Interviewer: The target is a thioesterase domain-containing protein: MQQTMEQEIKKQMEMLYPNSPDHLYNKMQVEFYSCNYEKKSLTFRFPIQRWELNHMSTIHGGIIAAAIDTTCGAIVRNVSGSKSIPTINLNINYLSPGLPGDALLVTATADRAGRKVCNVHAVCRSEKNDKIIATATANFMILD

The starting minibinder is: SLTYSEALAALTDAQRAELKAEIQRLVEAGELDADGLERAKIRFLRENPGVSDAVVERIIRRFR

Structure prediction before any mutation:
């Protein structure tokens, strides 16, 4: 089941992420990192890039939000089987800066997959030092 | 180092479609893994000699 979950997530990335250089997923350089079948969790990796930095030379909170939303959406698609899963809300606590030369490891966990709504939480960590950069909760609508 | 967007921009539309088709064949065969990706890279580079290894490697790294 673990290897099947991994292949399904990668299949969804191939099918759904646009092939154009200009699309958000490609500009953010999203990569599959790991998943856990028993926990219903998924980790994506996002390198921290110069164009993503705010005036303090740390990754912009809006980019962290995009990385979290992307990773949450991917686990929601996996657990629900739906490709039509718009974000209802996303609540983020920004706890530590993301620095140049590092990467975001975003782990999203599906806490409840109902018929119409999936509730998730996420933790965004520094790849270099494992510090928690952000935590989040979110709800996604499941449209068949 | 080479970004994912730069790697895609280094390919023509036809080459992007060709590489996408190679990866889709791996998906359909249940072979989207390190060995399958390496075979797809080697085949694609053989058929597209003007494309660098680094470009293809950056694109397939998404699926490690």
């Amino acid at each position: 089941m673990q290897q099947t979950m991994e292949q399904e997530i990668k299949k969804q990335m191939e099918m759904l992420y646009p092939n154009s250089p200009d699309h958000l997923y490609n500009k953010m350089q999203v990569e599959f990192y790991s998943c856990n079948y028993e926990k219903k969790s998924l980790t994506f990796r996002f390198p921290i890039q110069r164009w993503e930095l705010n005036h303090m030379s740390t990754i912009h909170g809006g980019i962290i939000a995009a990385a979290i939303d992307t990773t949450c959406g991917a686990i929601v698609r996996n657990v629900s089987g739906s490709k039509s899963i718009p974000t209802i809300n996303l609540n983020i606590n920004y706890l530590s800066p993301g620095l140049p030369g590092d990467a975001l490891l975003v782990t999203a966990t599906a806490d409840r997959a109902g018929r119409k709504v999936c509730n998730v939480h996420a933790v965004c960590r520094s790849e270099k030092n494992d510090k928690i950069i952000a935590t989040a909760t979110a709800n996604f609508m499941i449209l068949d | 180092s080479l970004t994912y967007s730069e790697a895609l921009a280094a390919l023509t539309d036809a080459q992007r479609a060709e590489l996408k088709a190679e990866i889709q064949r791996l998906v359909e065969a249940g072979e989207l893994d390190a060995d399958g990706l390496e075979r797809a890279k080697i085949r694609f580079l053989r058929e597209n000699p003007g494309v660098s290894d680094a470009v293809v490697e950056r694109i397939i790294r998404r699926f490690r």

All structures and binding outcomes discussed here are computed, not measured in a laboratory.

What does V27M do?

Designer: The binder's Val27, in helix 2, rests against target Lys11. The mutant ranks lower than the starting design. Methionine keeps that contact and reaches target Glu14, so the contacts don't explain the drop.

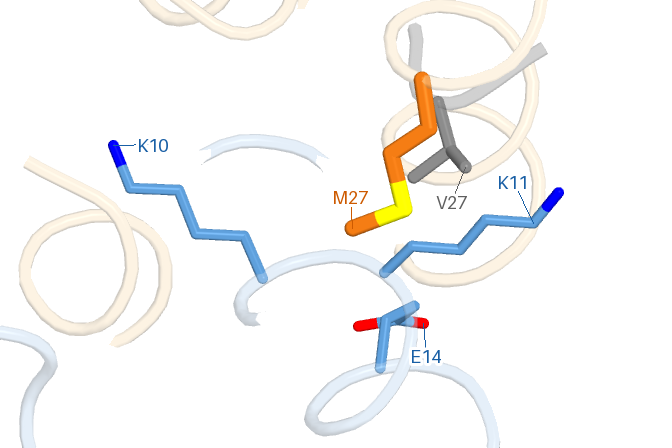
V27M beside target Lys10, Lys11 and Glu14, with the old side chain gray, the new one orange and target residues blue. Dashes in these pictures mark polar contacts in a single prediction; a bond that most other predictions lack is treated as absent in the text.

Interviewer: What about T3I/R61V/F63R?

Designer: Binder Thr3 touches target Gln29. In helix 4, binder Arg61 forms a salt bridge with target Glu31, and binder Phe63 lies against target Lys10 and Glu14. This mutant comes out far behind in the prediction. It has no reliable placement, and no single mutation can be blamed.

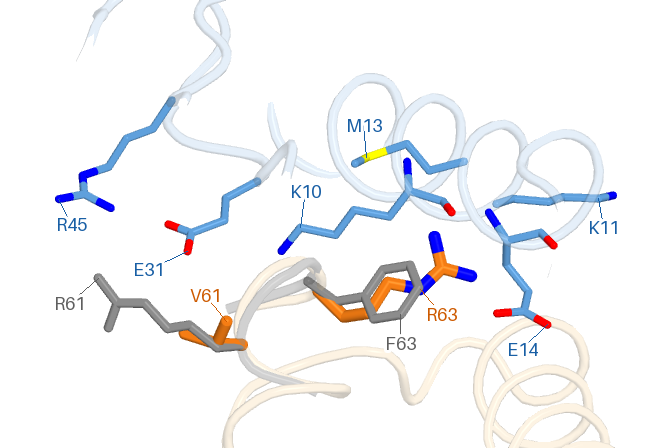
F63R and R61V overlaid on the earlier pose, near target Lys10, Glu14 and Glu31.

Interviewer: And L8F?

Designer: Leu8, in the binder's first helix, sits against target Pro21 and Asn26. The mutant is predicted to bind much more weakly. The ring meets target Asn19, Ser20 and Pro21, while binder Ser5 loses its hydrogen bond to that proline's backbone. The added bulk may shift the helix.

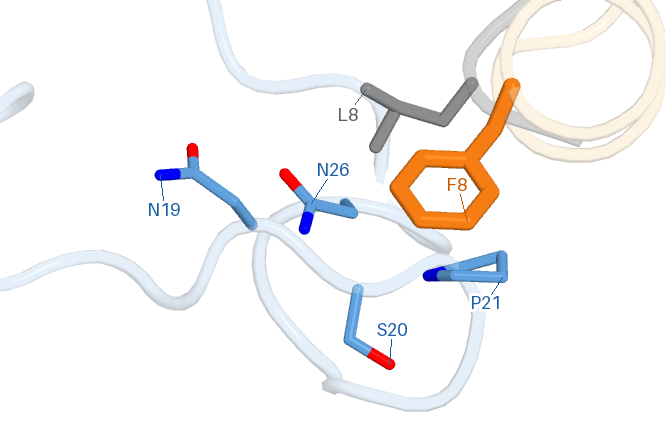
L8F with target Asn19, Ser20, Pro21 and Asn26.

Interviewer: How does Y4Q/R16N/L32T fare?

Designer: Binder Tyr4 contacts target Asn26 and Gln29, binder Arg16 meets target Pro21, and the binder's loop residue Leu32 touches target Gln7 and Lys10. The mutant ranks far lower. Its position is uncertain, perhaps because several supports change together.

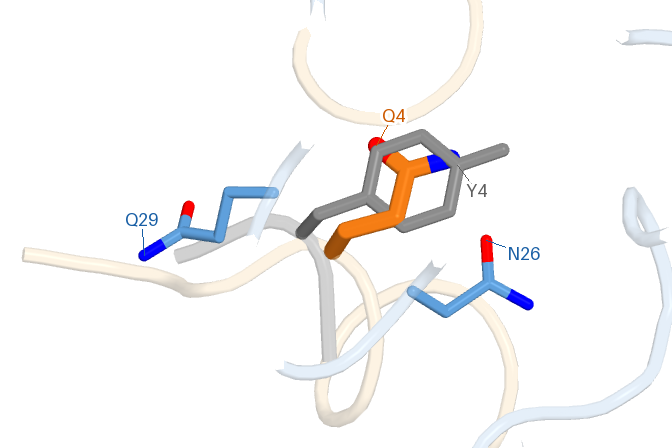
Y4Q beside target Asn26 and Gln29.

Interviewer: What happens with S5T/I60L/F63Y?

Designer: Binder Ser5 hydrogen-bonds to the backbone of target Pro21 and Asn26. The binder's Ile60 has no steady contact, and its Phe63 leans on target Lys10 and Glu14. The ranking is about level, so the starting design stays. These conservative mutations preserve the contacts, with threonine retaining a hydroxyl and tyrosine a ring.

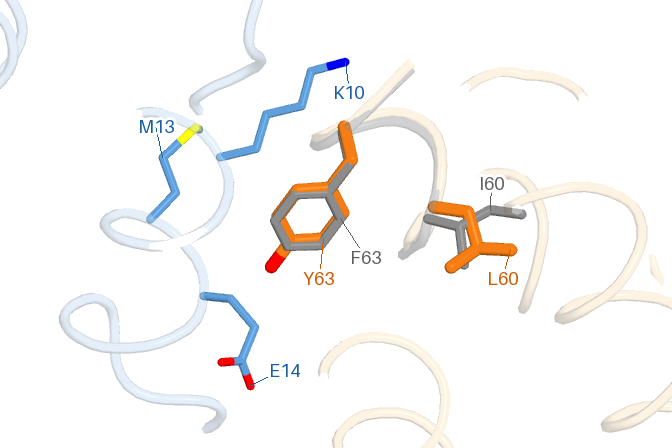
F63Y and I60L with target Lys10, Met13 and Glu14.

Interviewer: And I23R?

Designer: Ile23, in the binder's second helix, presses against target Glu14. The mutant comes out far behind in the prediction, with no dependable pose. Despite the nearby negative charge, this spot may need a compact, nonpolar side chain.

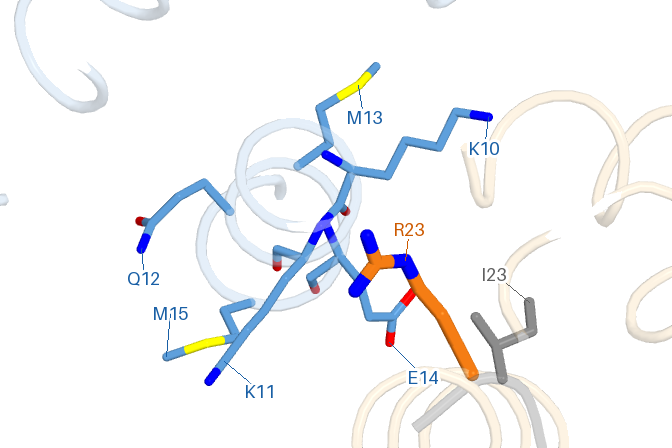
I23R overlaid on the earlier pose, beside target Lys10 through Met15.

Interviewer: What does S5W do?

Designer: The binder's Ser5 sits close to target Pro21 and Asn26, bonding to their backbone. With tryptophan, the design is predicted to bind far more weakly and cannot be placed with confidence. The large ring probably crowds a site that accepts the small hydroxyl side chains of serine and threonine.

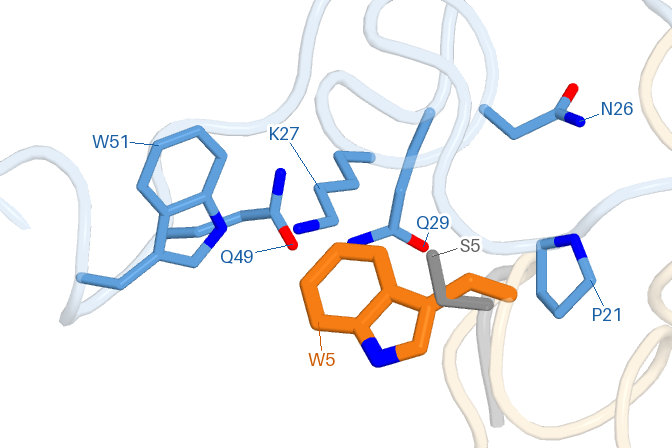
S5W among target Pro21, Asn26, Lys27 and Gln29.

Interviewer: How about L32F/R62A/R64A?

Designer: Binder Leu32 touches target Gln7 and Lys10, while binder Arg64 only grazes the target. Binder Arg62 lies against target Met13 and hydrogen-bonds to target Asn26 and the backbone of Tyr25, Val30 and Phe32. The mutant ranks far lower, without a trustworthy pose. Losing that network is a plausible cause, though the mutations aren't separated.

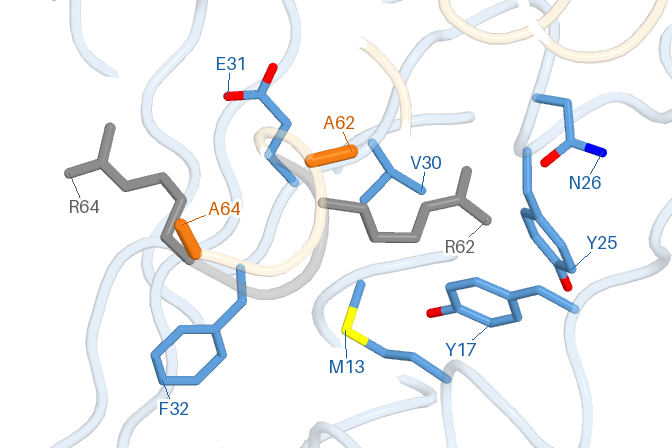
R62A and R64A overlaid on the earlier pose, with target Met13, Tyr25, Asn26, Val30 and Phe32.

Interviewer: And F63I?

Designer: The binder's Phe63 rests on target Lys10 and Glu14. This one roughly ties with the starting design and isn't kept. Isoleucine touches target Lys10 and Met13 and retains the backbone hydrogen bond to that lysine, with gains and losses elsewhere. An aromatic ring seems dispensable here.

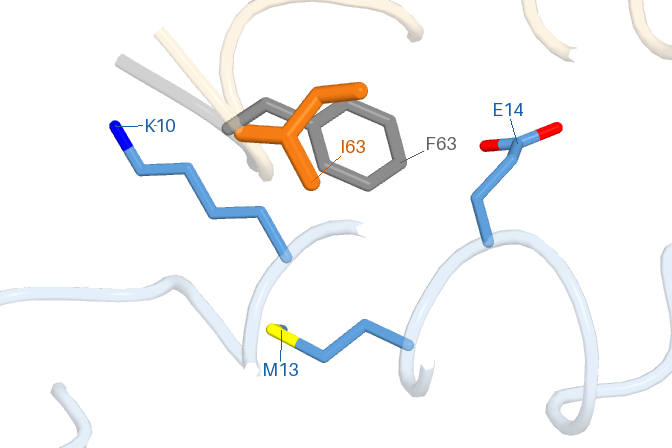
F63I beside target Lys10, Met13 and Glu14.

Interviewer: What about E57R?

Designer: Glu57, in the binder's fourth helix, has no lasting contact with the target. The mutant comes out ahead in the prediction and becomes the best design so far. Arginine has no steady partner either, although binder Leu8 now touches target Asn19. The charge reversal may act indirectly, but the contacts don't settle it.

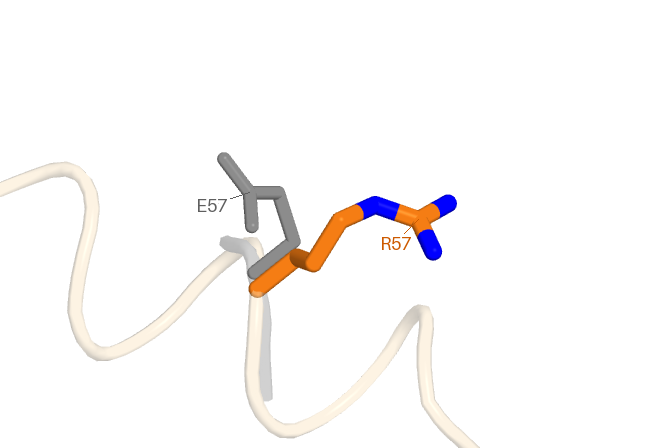
E57R, with no target residue close enough to draw.

Interviewer: On that background, what does Y4S/R16Y/R61M do?

Designer: Binder Tyr4 meets target Asn26 and Gln29, binder Arg16 touches target Asn19 and Pro21, and binder Arg61 pairs with target Glu31. The mutant ranks much lower, and its pose is unresolved. Serine offers less packing surface and methionine cannot form a salt bridge, but any of the mutations could contribute.

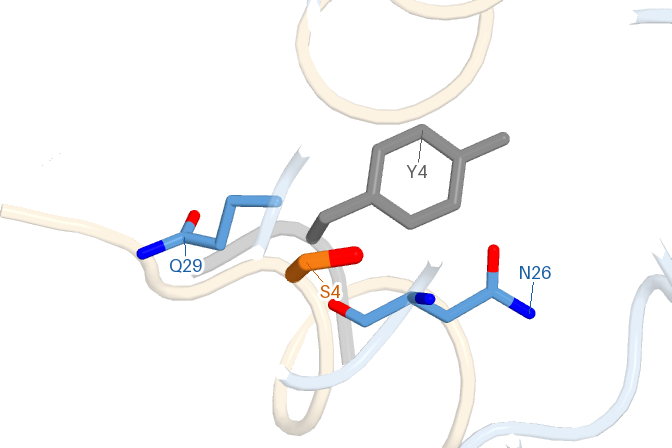
Y4S overlaid on the earlier pose, beside target Asn26 and Gln29.

Interviewer: And L32A/R61V/R64S?

Designer: Binder Leu32 contacts target Gln7 and Lys10. In the best design so far, the binder's Arg61 and Arg64 both form salt bridges with target Glu31. This mutant is predicted to bind far more weakly, with no clear placement. Removing both charges may matter, as may trimming the leucine.

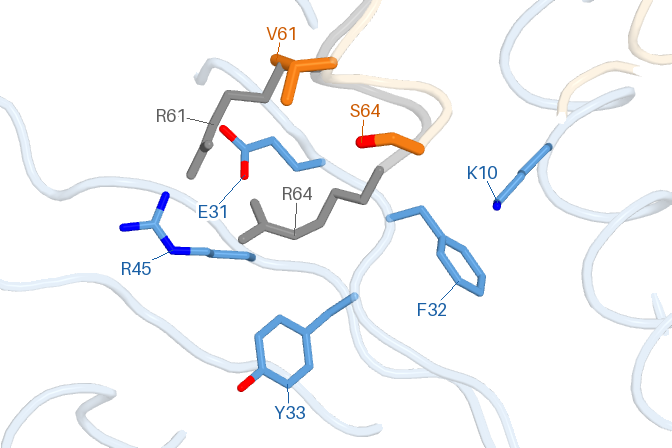
R64S and R61V overlaid on the earlier pose, near target Glu31, Phe32 and Arg45.

Interviewer: How does K20R fare?

Designer: Lys20, in the binder's second helix, engages both the charge and the backbone of target Glu14. The ranking is essentially unchanged, so lysine stays. Arginine keeps those interactions, bonds to the backbone of target Tyr17 and touches target Asn19, but the additions bring no clear benefit.

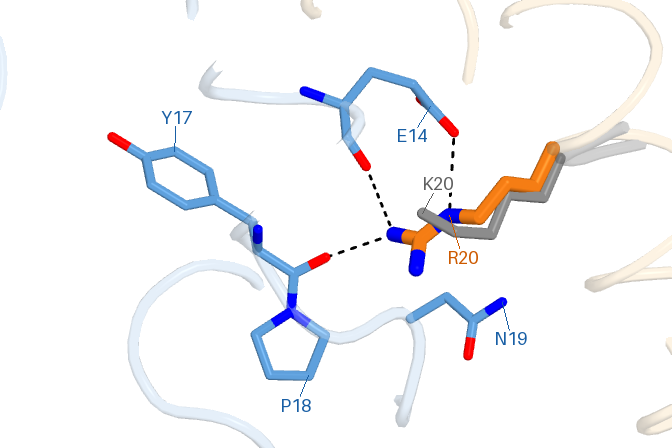
K20R with target Glu14, Tyr17 and Asn19.

Interviewer: What about Y4R?

Designer: Binder Tyr4, in helix 1, lies against target Asn26 and Gln29, with its backbone bonded to the latter. The mutant ranks higher and is carried forward. Arginine preserves those contacts and adds a hydrogen bond to target Asn26, probably benefiting from a long stem that packs and a tip that donates hydrogen bonds.

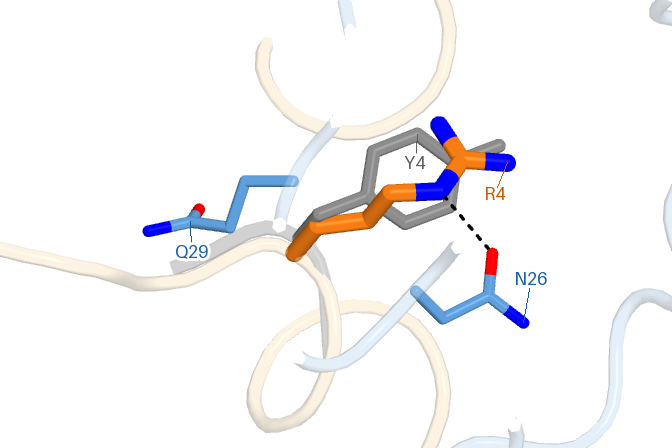
Y4R beside target Asn26 and Gln29.

Interviewer: And K20R/Q24R/V27I?

Designer: All sit in helix 2. At this stage, binder Lys20 pairs with target Glu14, binder Gln24 touches target Met15, and binder Val27 meets target Lys11 and Glu14. The mutant is predicted to bind more tightly and becomes the best design so far. Both arginines form salt bridges with target Glu14 and bond to its backbone, while isoleucine keeps valine's contacts. Since K20R alone is neutral, the new charge at 24 is a plausible contributor, but its effect isn't isolated.

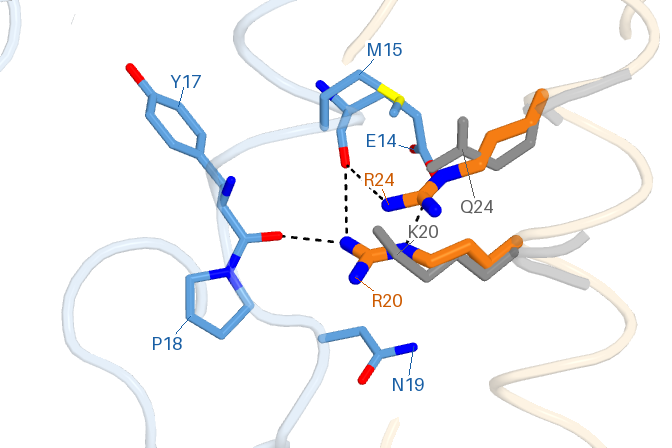
K20R and Q24R with target Glu14, Met15, Tyr17 and Asn19.

Interviewer: What happens with R4N/R16W/R62S?

Designer: The binder's Arg4 and Arg62 both bond to target Asn26, the latter also gripping the target backbone, while binder Arg16 touches target Asn19 and Pro21. The mutant falls far behind in the prediction and lacks a convincing pose. The shorter side chains may not reach their partners, and tryptophan may fit poorly.

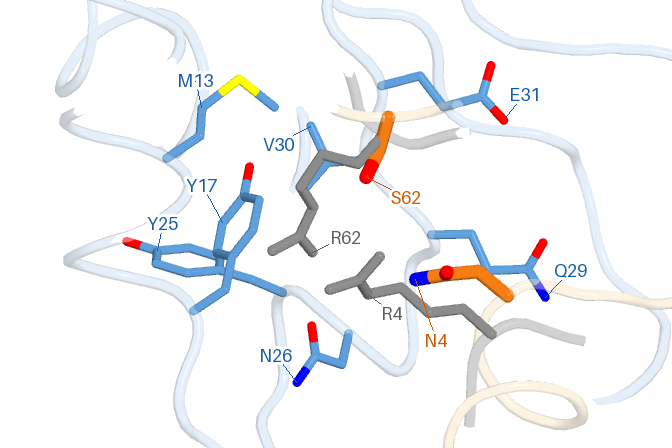
R62S and R4N with target Tyr25, Asn26, Gln29 and Val30.

Interviewer: And R4M?

Designer: Binder Arg4 rests along target Asn26 and Gln29, hydrogen-bonding to both. The mutant ranks far lower. Methionine keeps the packing and the backbone bond to target Gln29 but loses the bond to target Asn26, and binder Ser5 loses its bond to that residue's backbone. This suggests that arginine's polar tip matters beyond its length.

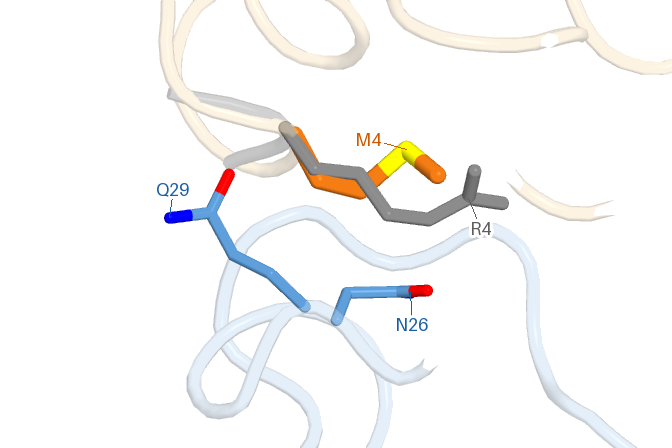
R4M beside target Asn26 and Gln29.

Interviewer: Which design is best overall?

Designer: The one carrying Y4R/K20R/Q24R/V27I/E57R, which ranks far higher than the start and has a confidently predicted interface: SLTRSEALAALTDAQRAELRAEIRRLIEAGELDADGLERAKIRFLRENPGVSDAVVRRIIRRFR

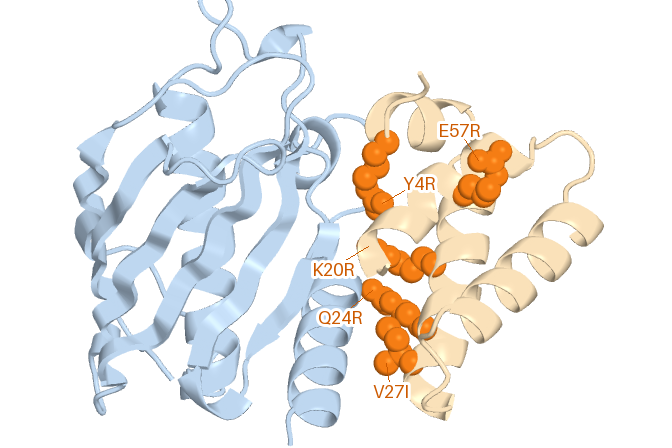
The final complex, with the target pale blue, the binder pale orange and the side chains that differ from the start as orange spheres.

Interviewer: What does this target want from a binder?

Designer: The predictions favor hydrogen-bond donors around target Asn26: arginine at binder position 4, serine or threonine at 5, and probably arginine at 62, which is only ever changed alongside other residues. Around target Glu14, they favor positive side chains at binder positions 20 and 24, next to compact, branched ones at 23 and 27. The binder's Arg61 appears worth keeping opposite target Glu31, and arginine is preferred to glutamate at binder position 57. Position 63 accepts phenylalanine, tyrosine or isoleucine.

On the binder, the predictions disfavor large rings at 5 and 8, arginine at 23, methionine at 4 or 27, and stripping away several contacts together. Although the gains all involve arginine, where that charge sits appears to matter.